Q: The target is the preprotein translocase subunit SecB: MEQIKNSEFKFLGYRISKIECIIEDNFGVMSEKINHKINIINNFDSKNSRFVEVVLDISVKTESNSFNFFLQIKGGFEGNSEMDDILFKKLSQQNAPAILFPFARSIITSYTAQANIPPIILPALNFSQSN

The starting binder is a nanobody: QVQLVESGGGLVQAGASLRLSCAASGSDANSNFARIGWYRQAPGKQRELVAAIIRNNRNTNYADSVKGRFTISRDRAKNMVYLQMNSLKPEDTAVYYCNFLYWYGGEFIASWGQGTQVTVSS

Predicted starting complex, target first:
């Protein structure tokens, strides 16, 4: 009685394509809020109609730009061949970013820790509202 | 919140040593993930980072002007941070401030002490 993962929508893995970080000399002198922005890009494959590459562009910066971090992370996802087209697009736009984002959160936390600043922990985000 | 009180400043001759102390208190004073530092501000100059420490003395950072002469350390059991200043020079004359920087609730929070004056005469 093993429950084998029977997923209609598979995560195939991710890679980091860009990390950019600038920390100014005046960082840490004043208390500052962090602003973050996430942009989601879906690159649907023309030859495999059930494959999508999902890209998260994540910008994290202090209000003064004393800390400015950018991460581009790309994930591969594949839907079942019998999956409805509308469902596949919905999963690619909502579920795929939700699967990929925790990896990005961990990368940002690890990077800031190694940069000898207090580690940033991005909040949980809701991707169920498409845009 | 973290409250900080510096002590140990004074007037000394060039070549002397001083040890600055920073007593930390408050609900976040024992954080493993805070960066704790010493800054200084000379008359007419911008406040500059002198030394910083994060995570139990493992990650220390020093301004080039003080490397080899100053040592930062932290005693978490006592909530104390120290700056040992050796081979003092007149250009080390400044008000020295303790700083506690931490991440909380979506922001970096910086706490400061009142400062302690260090004056190095030639």
């Amino acid at each position: 009685m093993e429950q084998i993962k029977n997923s209609e929508f598979k995560f195939l893995g991710y890679r980091i394509s860009k990390i950019e970080c600038i920390i100014e000399d005046n960082f840490g002198v004043m208390s500052e809020k962090i602003n973050h922005k996430i942009n989601i890009i879906n690159n649907f494959d023309s030859k495999n109609s059930r494959f999508v590459e999902v890209v998260l562009d994540i910008s994290v910066k202090t209000e003064s730009n004393s800390f400015n971090f950018f991460l581009q992370i790309k994930g591969g996802f594949e839907g079942n061949s019998e999956m409805d087209d509308i469902l596949f697009k919905k999963l690619s736009q909502q579920n795929a970013p939700a699967i990929l984002f925790p990896f990005a959160r961990s990368i940002i936390t690890s990077y800031t820790a190694q940069a000898n600043i207090p580690p940033i922990i991005l909040p949980a985000l809701n991707f169920s509202q498409s845009n | 919140q973290v409250q900080l009180v510096e002590s140990g400043g004074g007037l000394v001759q060039a070549g002397a040593s001083l040890r600055l102390s920073c007593a930390a208190s408050g609900s976040d004073a024992n954080s493993n993930f805070a960066r704790i530092g010493w800054y200084r501000q000379a008359p007419g100059k911008q406040r500059e980072l002198v030394a910083a420490i994060i995570r139990n003395n493992r990650n220390t950072n020093y301004a080039d002007s003080v490397k080899g002469r100053f040592t930062i350390s932290r005693d978490r059991a006592k909530n104390m941070v120290y700056l040992q200043m050796n081979s003092l020079k007149p250009e080390d004359t400044a008000v020295y401030y303790c700083n506690f920087l931490y991440w909380y609730g979506g922001e970096f929070i910086a706490s400061w002490g009142q400062g302690t004056q260090v004056t190095v005469s030639s």

How does it sit?

A: Its CDR3 loop makes backbone hydrogen bonds with SecB's S31, E32 and I34, while binder L101, W103 and F108 cover a largely hydrophobic patch including SecB's F27, I34, P118 and I120. CDR1 meets SecB's P118 and P119, and CDR2 its N116. Numbering is sequential along each chain. The structures, like every verdict on whether binding rises, falls or holds, are computed rather than measured.

Q: In your opinion, do the binder replacements F33W and A110F push affinity up or down?

A: Far down, in the prediction. F33 rests on SecB's P119, and A110 on its M30. Larger rings may not fit, but the variant has no reliable placement, and neither replacement can be singled out.

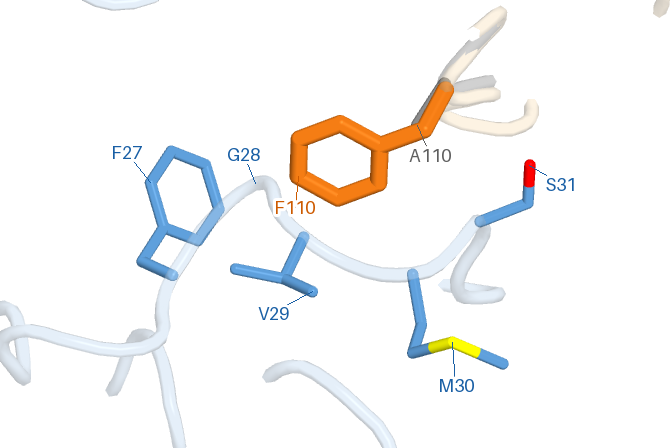
A110F is overlaid on the earlier pose near target F27 to S31, with the old side chain gray, the new orange and target residues blue. The close-ups each come from a single predicted structure, whose polar contacts are dashed; the text goes by what most predictions agree on, which may be fewer bonds.

Q: Does binding survive R35G, I54V and E107P intact?

A: No, it is predicted to weaken greatly. The original residues touch SecB's P118, N116 and K33, respectively. Shorter side chains could lose packing and proline could distort CDR3, though no trustworthy pose emerges to check this.

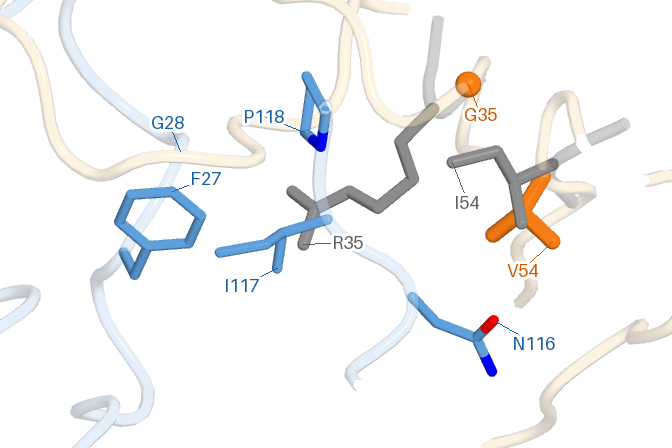
R35G and I54V are overlaid on the earlier pose near target F27, G28 and N116 to P118.

Q: In which direction do G106K and E107D push binding?

A: Steeply downward, as modelled. G106 bonds backbone to backbone with SecB's I34, and E107 lies against its K33. Losing glycine's flexibility or glutamate's reach might disturb this pairing, but the variant's position is uncertain.

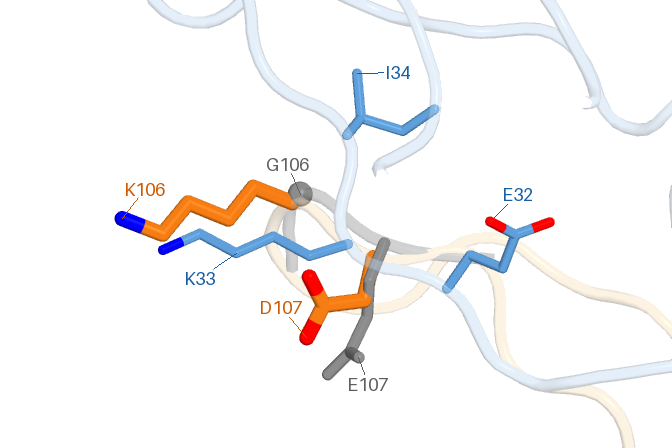
G106K and E107D appear beside target E32, K33 and I34.

Q: Judge the variant with E107R and I109Y: does binding drop?

A: Yes, predicted binding drops sharply. Arginine may repel SecB's K33, and tyrosine adds bulk where I109 only grazes SecB's S31. Without a dependable pose, both explanations remain guesses.

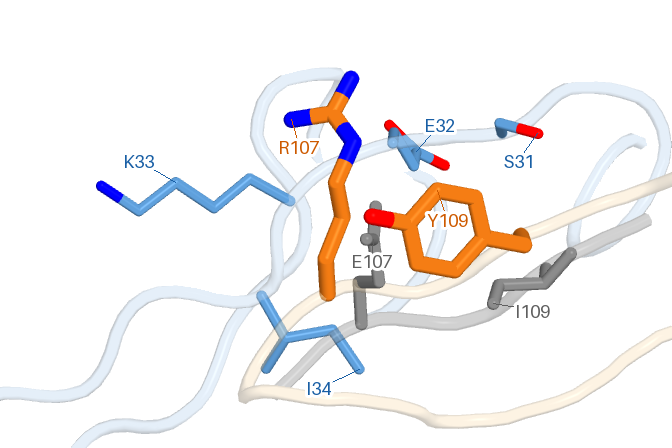
E107R and I109Y are shown with target S31 to I34.

Q: Does F33N improve recognition of the target?

A: Yes, predicted recognition improves, making this the current lead. Asparagine rests on SecB's P119 as phenylalanine does, so the ring seems unnecessary, but the contacts don't explain the gain.

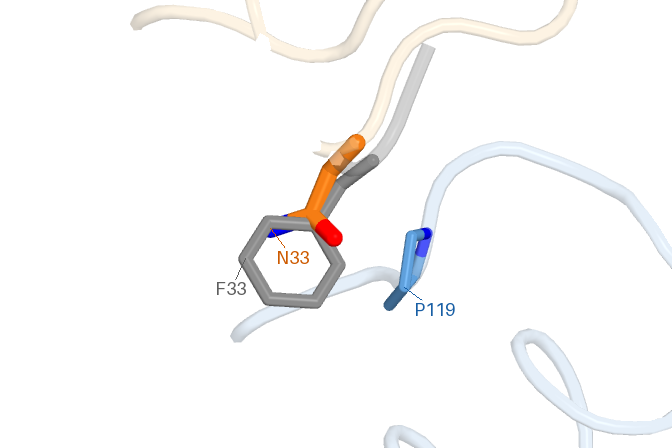
F33N appears beside target P119.

Q: Would you expect R55L with E107W to move affinity up or down?

A: Up, by the prediction, and both carry forward. Binder position 55 gives up a faint touch on SecB's P119. Tryptophan at 107 spreads across SecB's S31, E32 and K33, where glutamate meets only K33. That broader packing plausibly helps, although this step doesn't isolate it.

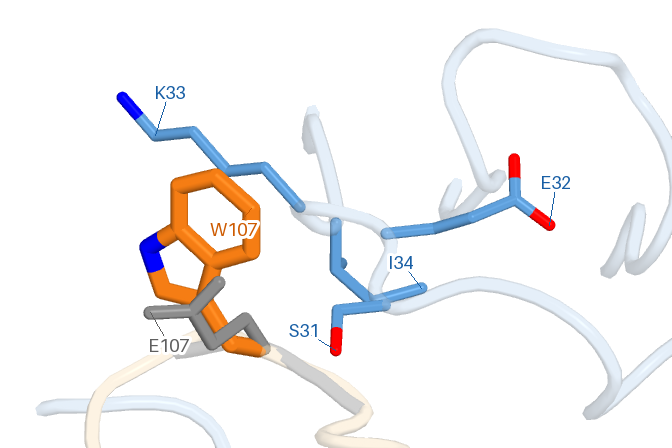
E107W is shown with target S31 to I34.

Q: Does binding come through R35W intact?

A: No, modelled binding weakens. Arginine skims SecB's F27, G28 and P118, whereas tryptophan settles on P118, and binder F108 gains contact with SecB's F67. The added packing doesn't explain the loss; arginine's charge or flexibility may matter.

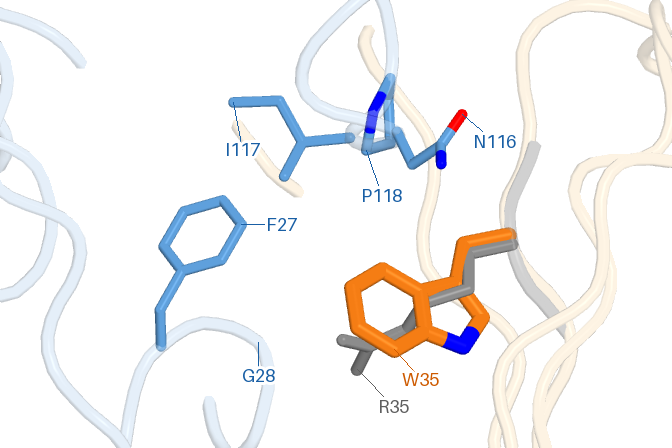
R35W appears among target F27, G28 and N116 to P118.

Q: Which way do N33F, L101W and A110L push binding?

A: Far downward, in the prediction. Each adds a SecB contact: I121, I117 and V29, respectively. However, binder W112 loses its packing and hydrogen bond with SecB's V29, and binder N59 its hydrogen bond to SecB's N116. The extra bulk may displace useful neighbours.

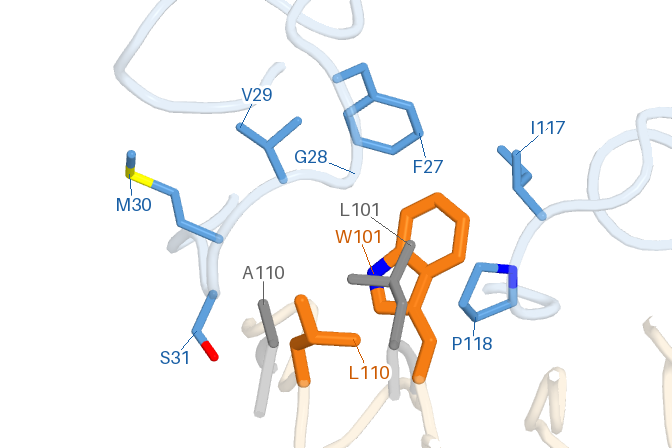
L101W and A110L are shown with target F27 to S31, I117 and P118.

Q: Judge I54Q with F108E: does binding drop?

A: Yes, computed binding falls heavily, leaving no credible pose. In the current lead, I54 touches SecB's N116, and F108 nestles among its F27, I34, T62, P118 and I120. Burying a charge there is probably costly, though I54Q may contribute.

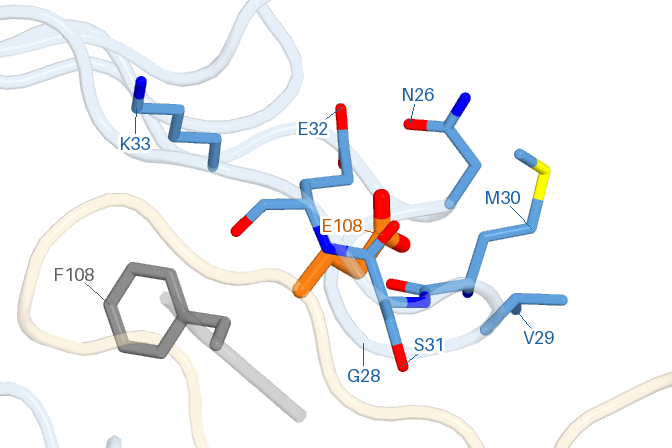
F108E is overlaid on the earlier pose near target N26 and G28 to K33.

Q: Do I54L and W103F confer better recognition?

A: Yes, modelled recognition improves, and both join the current lead. Position 54 shifts from SecB's N116 to its A113, while F103 keeps tryptophan's contacts with SecB's I34 and I120. Binder R35 now reaches SecB's N116. Binder N59 switches to bonding that residue through its own backbone and adds a bond to the backbone of SecB's Q114. CDR2 may be better seated, through either replacement or both.

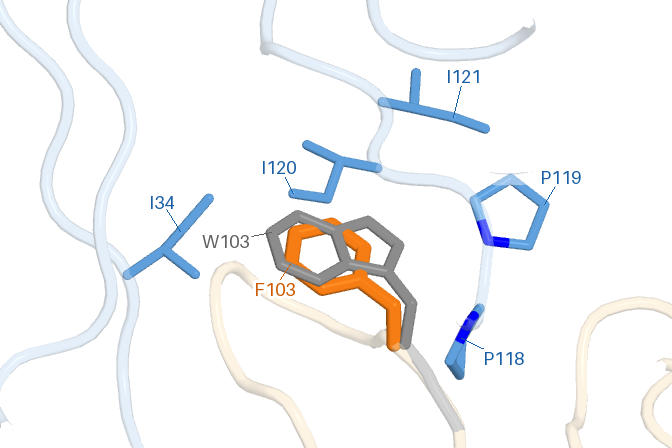
W103F appears with target I34 and P118 to I121.

Q: What is your view of L54I with L101N: affinity up or down?

A: Down, as predicted. Isoleucine trades SecB's A113 for its N116 and I117, and binder N59 loses the bond to SecB's Q114. Asparagine at 101 keeps SecB's P118 but leaves its F27 and G28, suggesting that a polar side chain suits this patch poorly, though the two effects aren't separated.

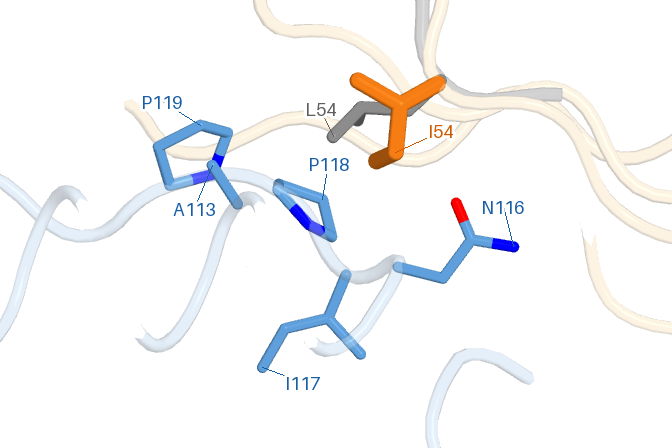
L54I is shown with target A113 and N116 to P119.

Q: Does binding survive R35E intact?

A: No, it is predicted to weaken severely. Glutamate retains SecB's P118 but loses its N116. Binder N61 also leaves that asparagine, and binder N59 loses its bond to SecB's Q114. Since tryptophan also fares poorly here, arginine's long, flexible, positive side chain may support this region.

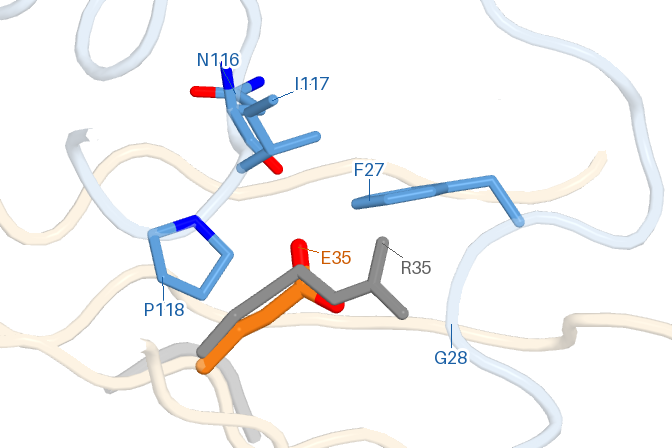
R35E appears among target F27, G28 and N116 to P118.

Q: In which direction does A34G push binding?

A: Nowhere much; predicted binding stays put, as does the current lead. Neither residue makes lasting contact with SecB, which may be why the methyl group matters little.

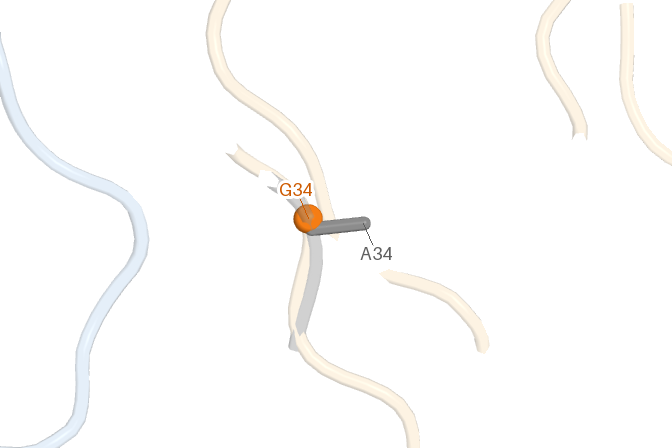
A34G is shown with no target residue close enough to draw.

Q: Judge R35G, N59D and G106L together: does binding drop?

A: Yes, a large drop is predicted. Glycine at 35 loses SecB's N116 and P118, and aspartate at 59 loses the hydrogen bonds to SecB's Q114 and N116. Leucine at 106 keeps the backbone bond to SecB's I34 and adds packing there, apparently too little to compensate.

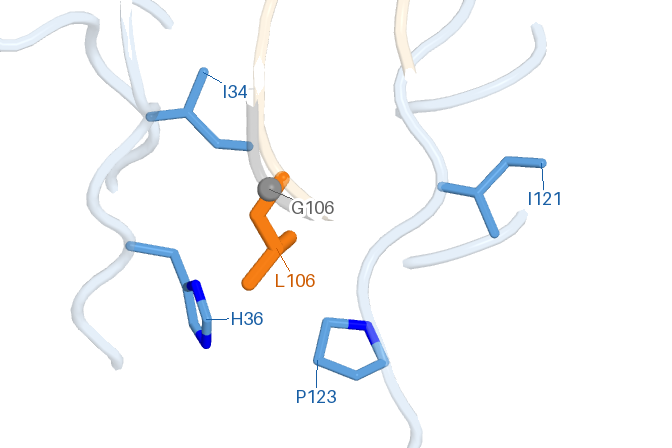
G106L appears with target I34, H36, I121 and P123.

Q: Do N33M and F103V improve recognition?

A: No, computed recognition is about the same, and neither is kept. Methionine preserves the contact with SecB's P119, while valine holds SecB's I34 but loses its I120. Both positions may be tolerant, or the effects may cancel.

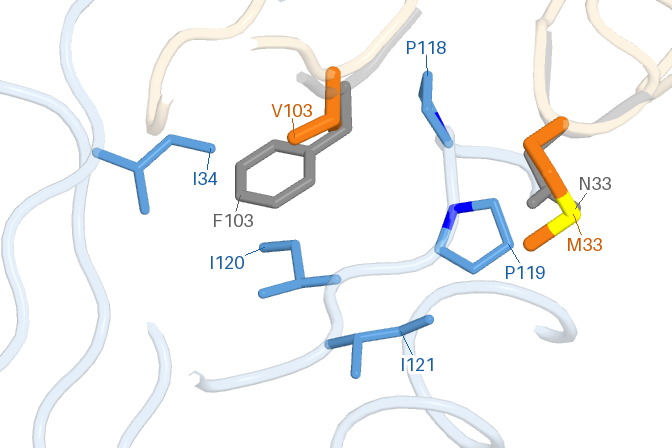
N33M and F103V are shown with target I34 and P118 to I121.

Q: Do you think L101F sends affinity up or down?

A: Down, in the model. Phenylalanine meets SecB's F27, G28 and P118, as leucine does, but binder N59 loses its bonds to SecB's Q114 and N116, and binder R35 leaves the latter too. The larger ring may shift the nanobody's seating.

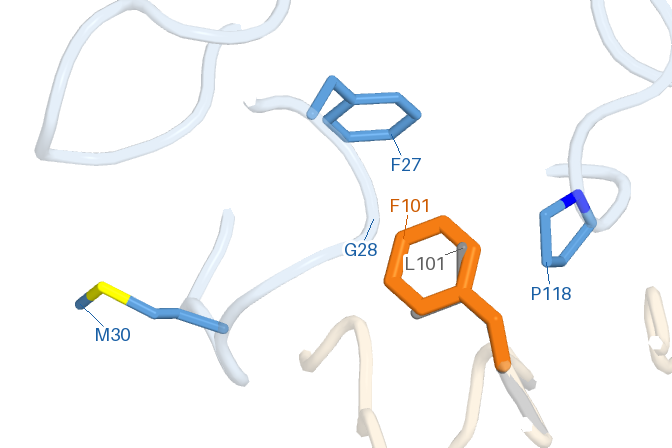
L101F appears with target F27, G28, M30 and P118.

Q: Does binding survive N56V, Y102I and G106M intact?

A: Yes, and it is predicted to improve, so all three are kept. Positions 56 and 102 only brush SecB before and after. Methionine keeps the backbone bond to SecB's I34 and stretches over its I34, H36, L122 and P123. Binder N57 gains a bond to the backbone of SecB's A113, while binder N59 loses its bond to SecB's Q114. Methionine's flexible, nonpolar reach is a plausible cause, though this step doesn't isolate it.

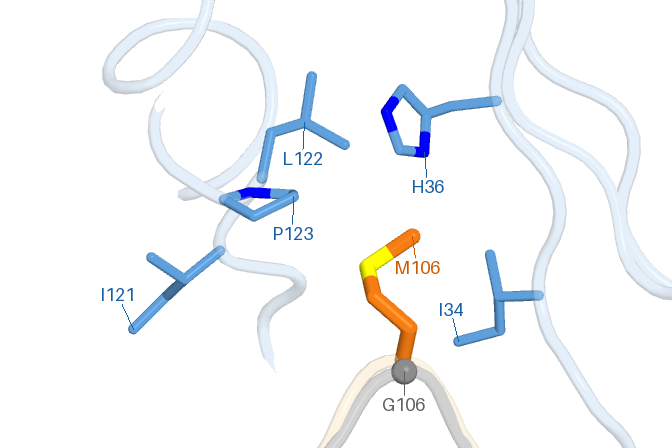
G106M is shown with target I34, H36 and I121 to P123.

Q: Which design comes out best overall?

A: The current lead, carrying F33N, I54L, R55L, N56V, Y102I, W103F, G106M and E107W. It is predicted to bind far better than the start, with a confidently modelled interface.

Its sequence is: QVQLVESGGGLVQAGASLRLSCAASGSDANSNNARIGWYRQAPGKQRELVAAILLVNRNTNYADSVKGRFTISRDRAKNMVYLQMNSLKPEDTAVYYCNFLIFYGMWFIASWGQGTQVTVSS

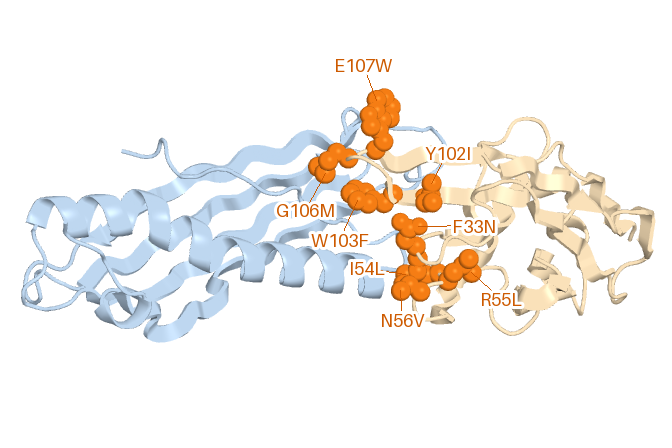
The whole complex shows SecB in pale blue and the binder in pale orange, with side chains that differ from the start as orange spheres.

Q: What does SecB want from a binder?

A: The predictions favor a CDR3 whose backbone at 106, 108 and 110 bonds to SecB's I34, E32 and S31, surrounded by hydrophobic packing. That means phenylalanine at binder position 108, leucine at 101 and a nonpolar residue at 103. Methionine at 106 and tryptophan at 107 extend the coverage, though each arrives alongside other replacements.

Elsewhere on the binder, they favor arginine at 35, asparagine over phenylalanine at 33, and leucine at 54, with N57 and N59 hydrogen bonding to SecB's A113 and N116. Binder Y39, N99 and W112 hold the backbone of SecB's F27 to V29.

They disfavor glutamate or tryptophan at 35 and an aromatic ring at 101. Combined replacements also caution against a charge at 108, a polar residue at 101 and bulk at 110. Extra contact is no sure gain, especially when it costs neighbouring hydrogen bonds.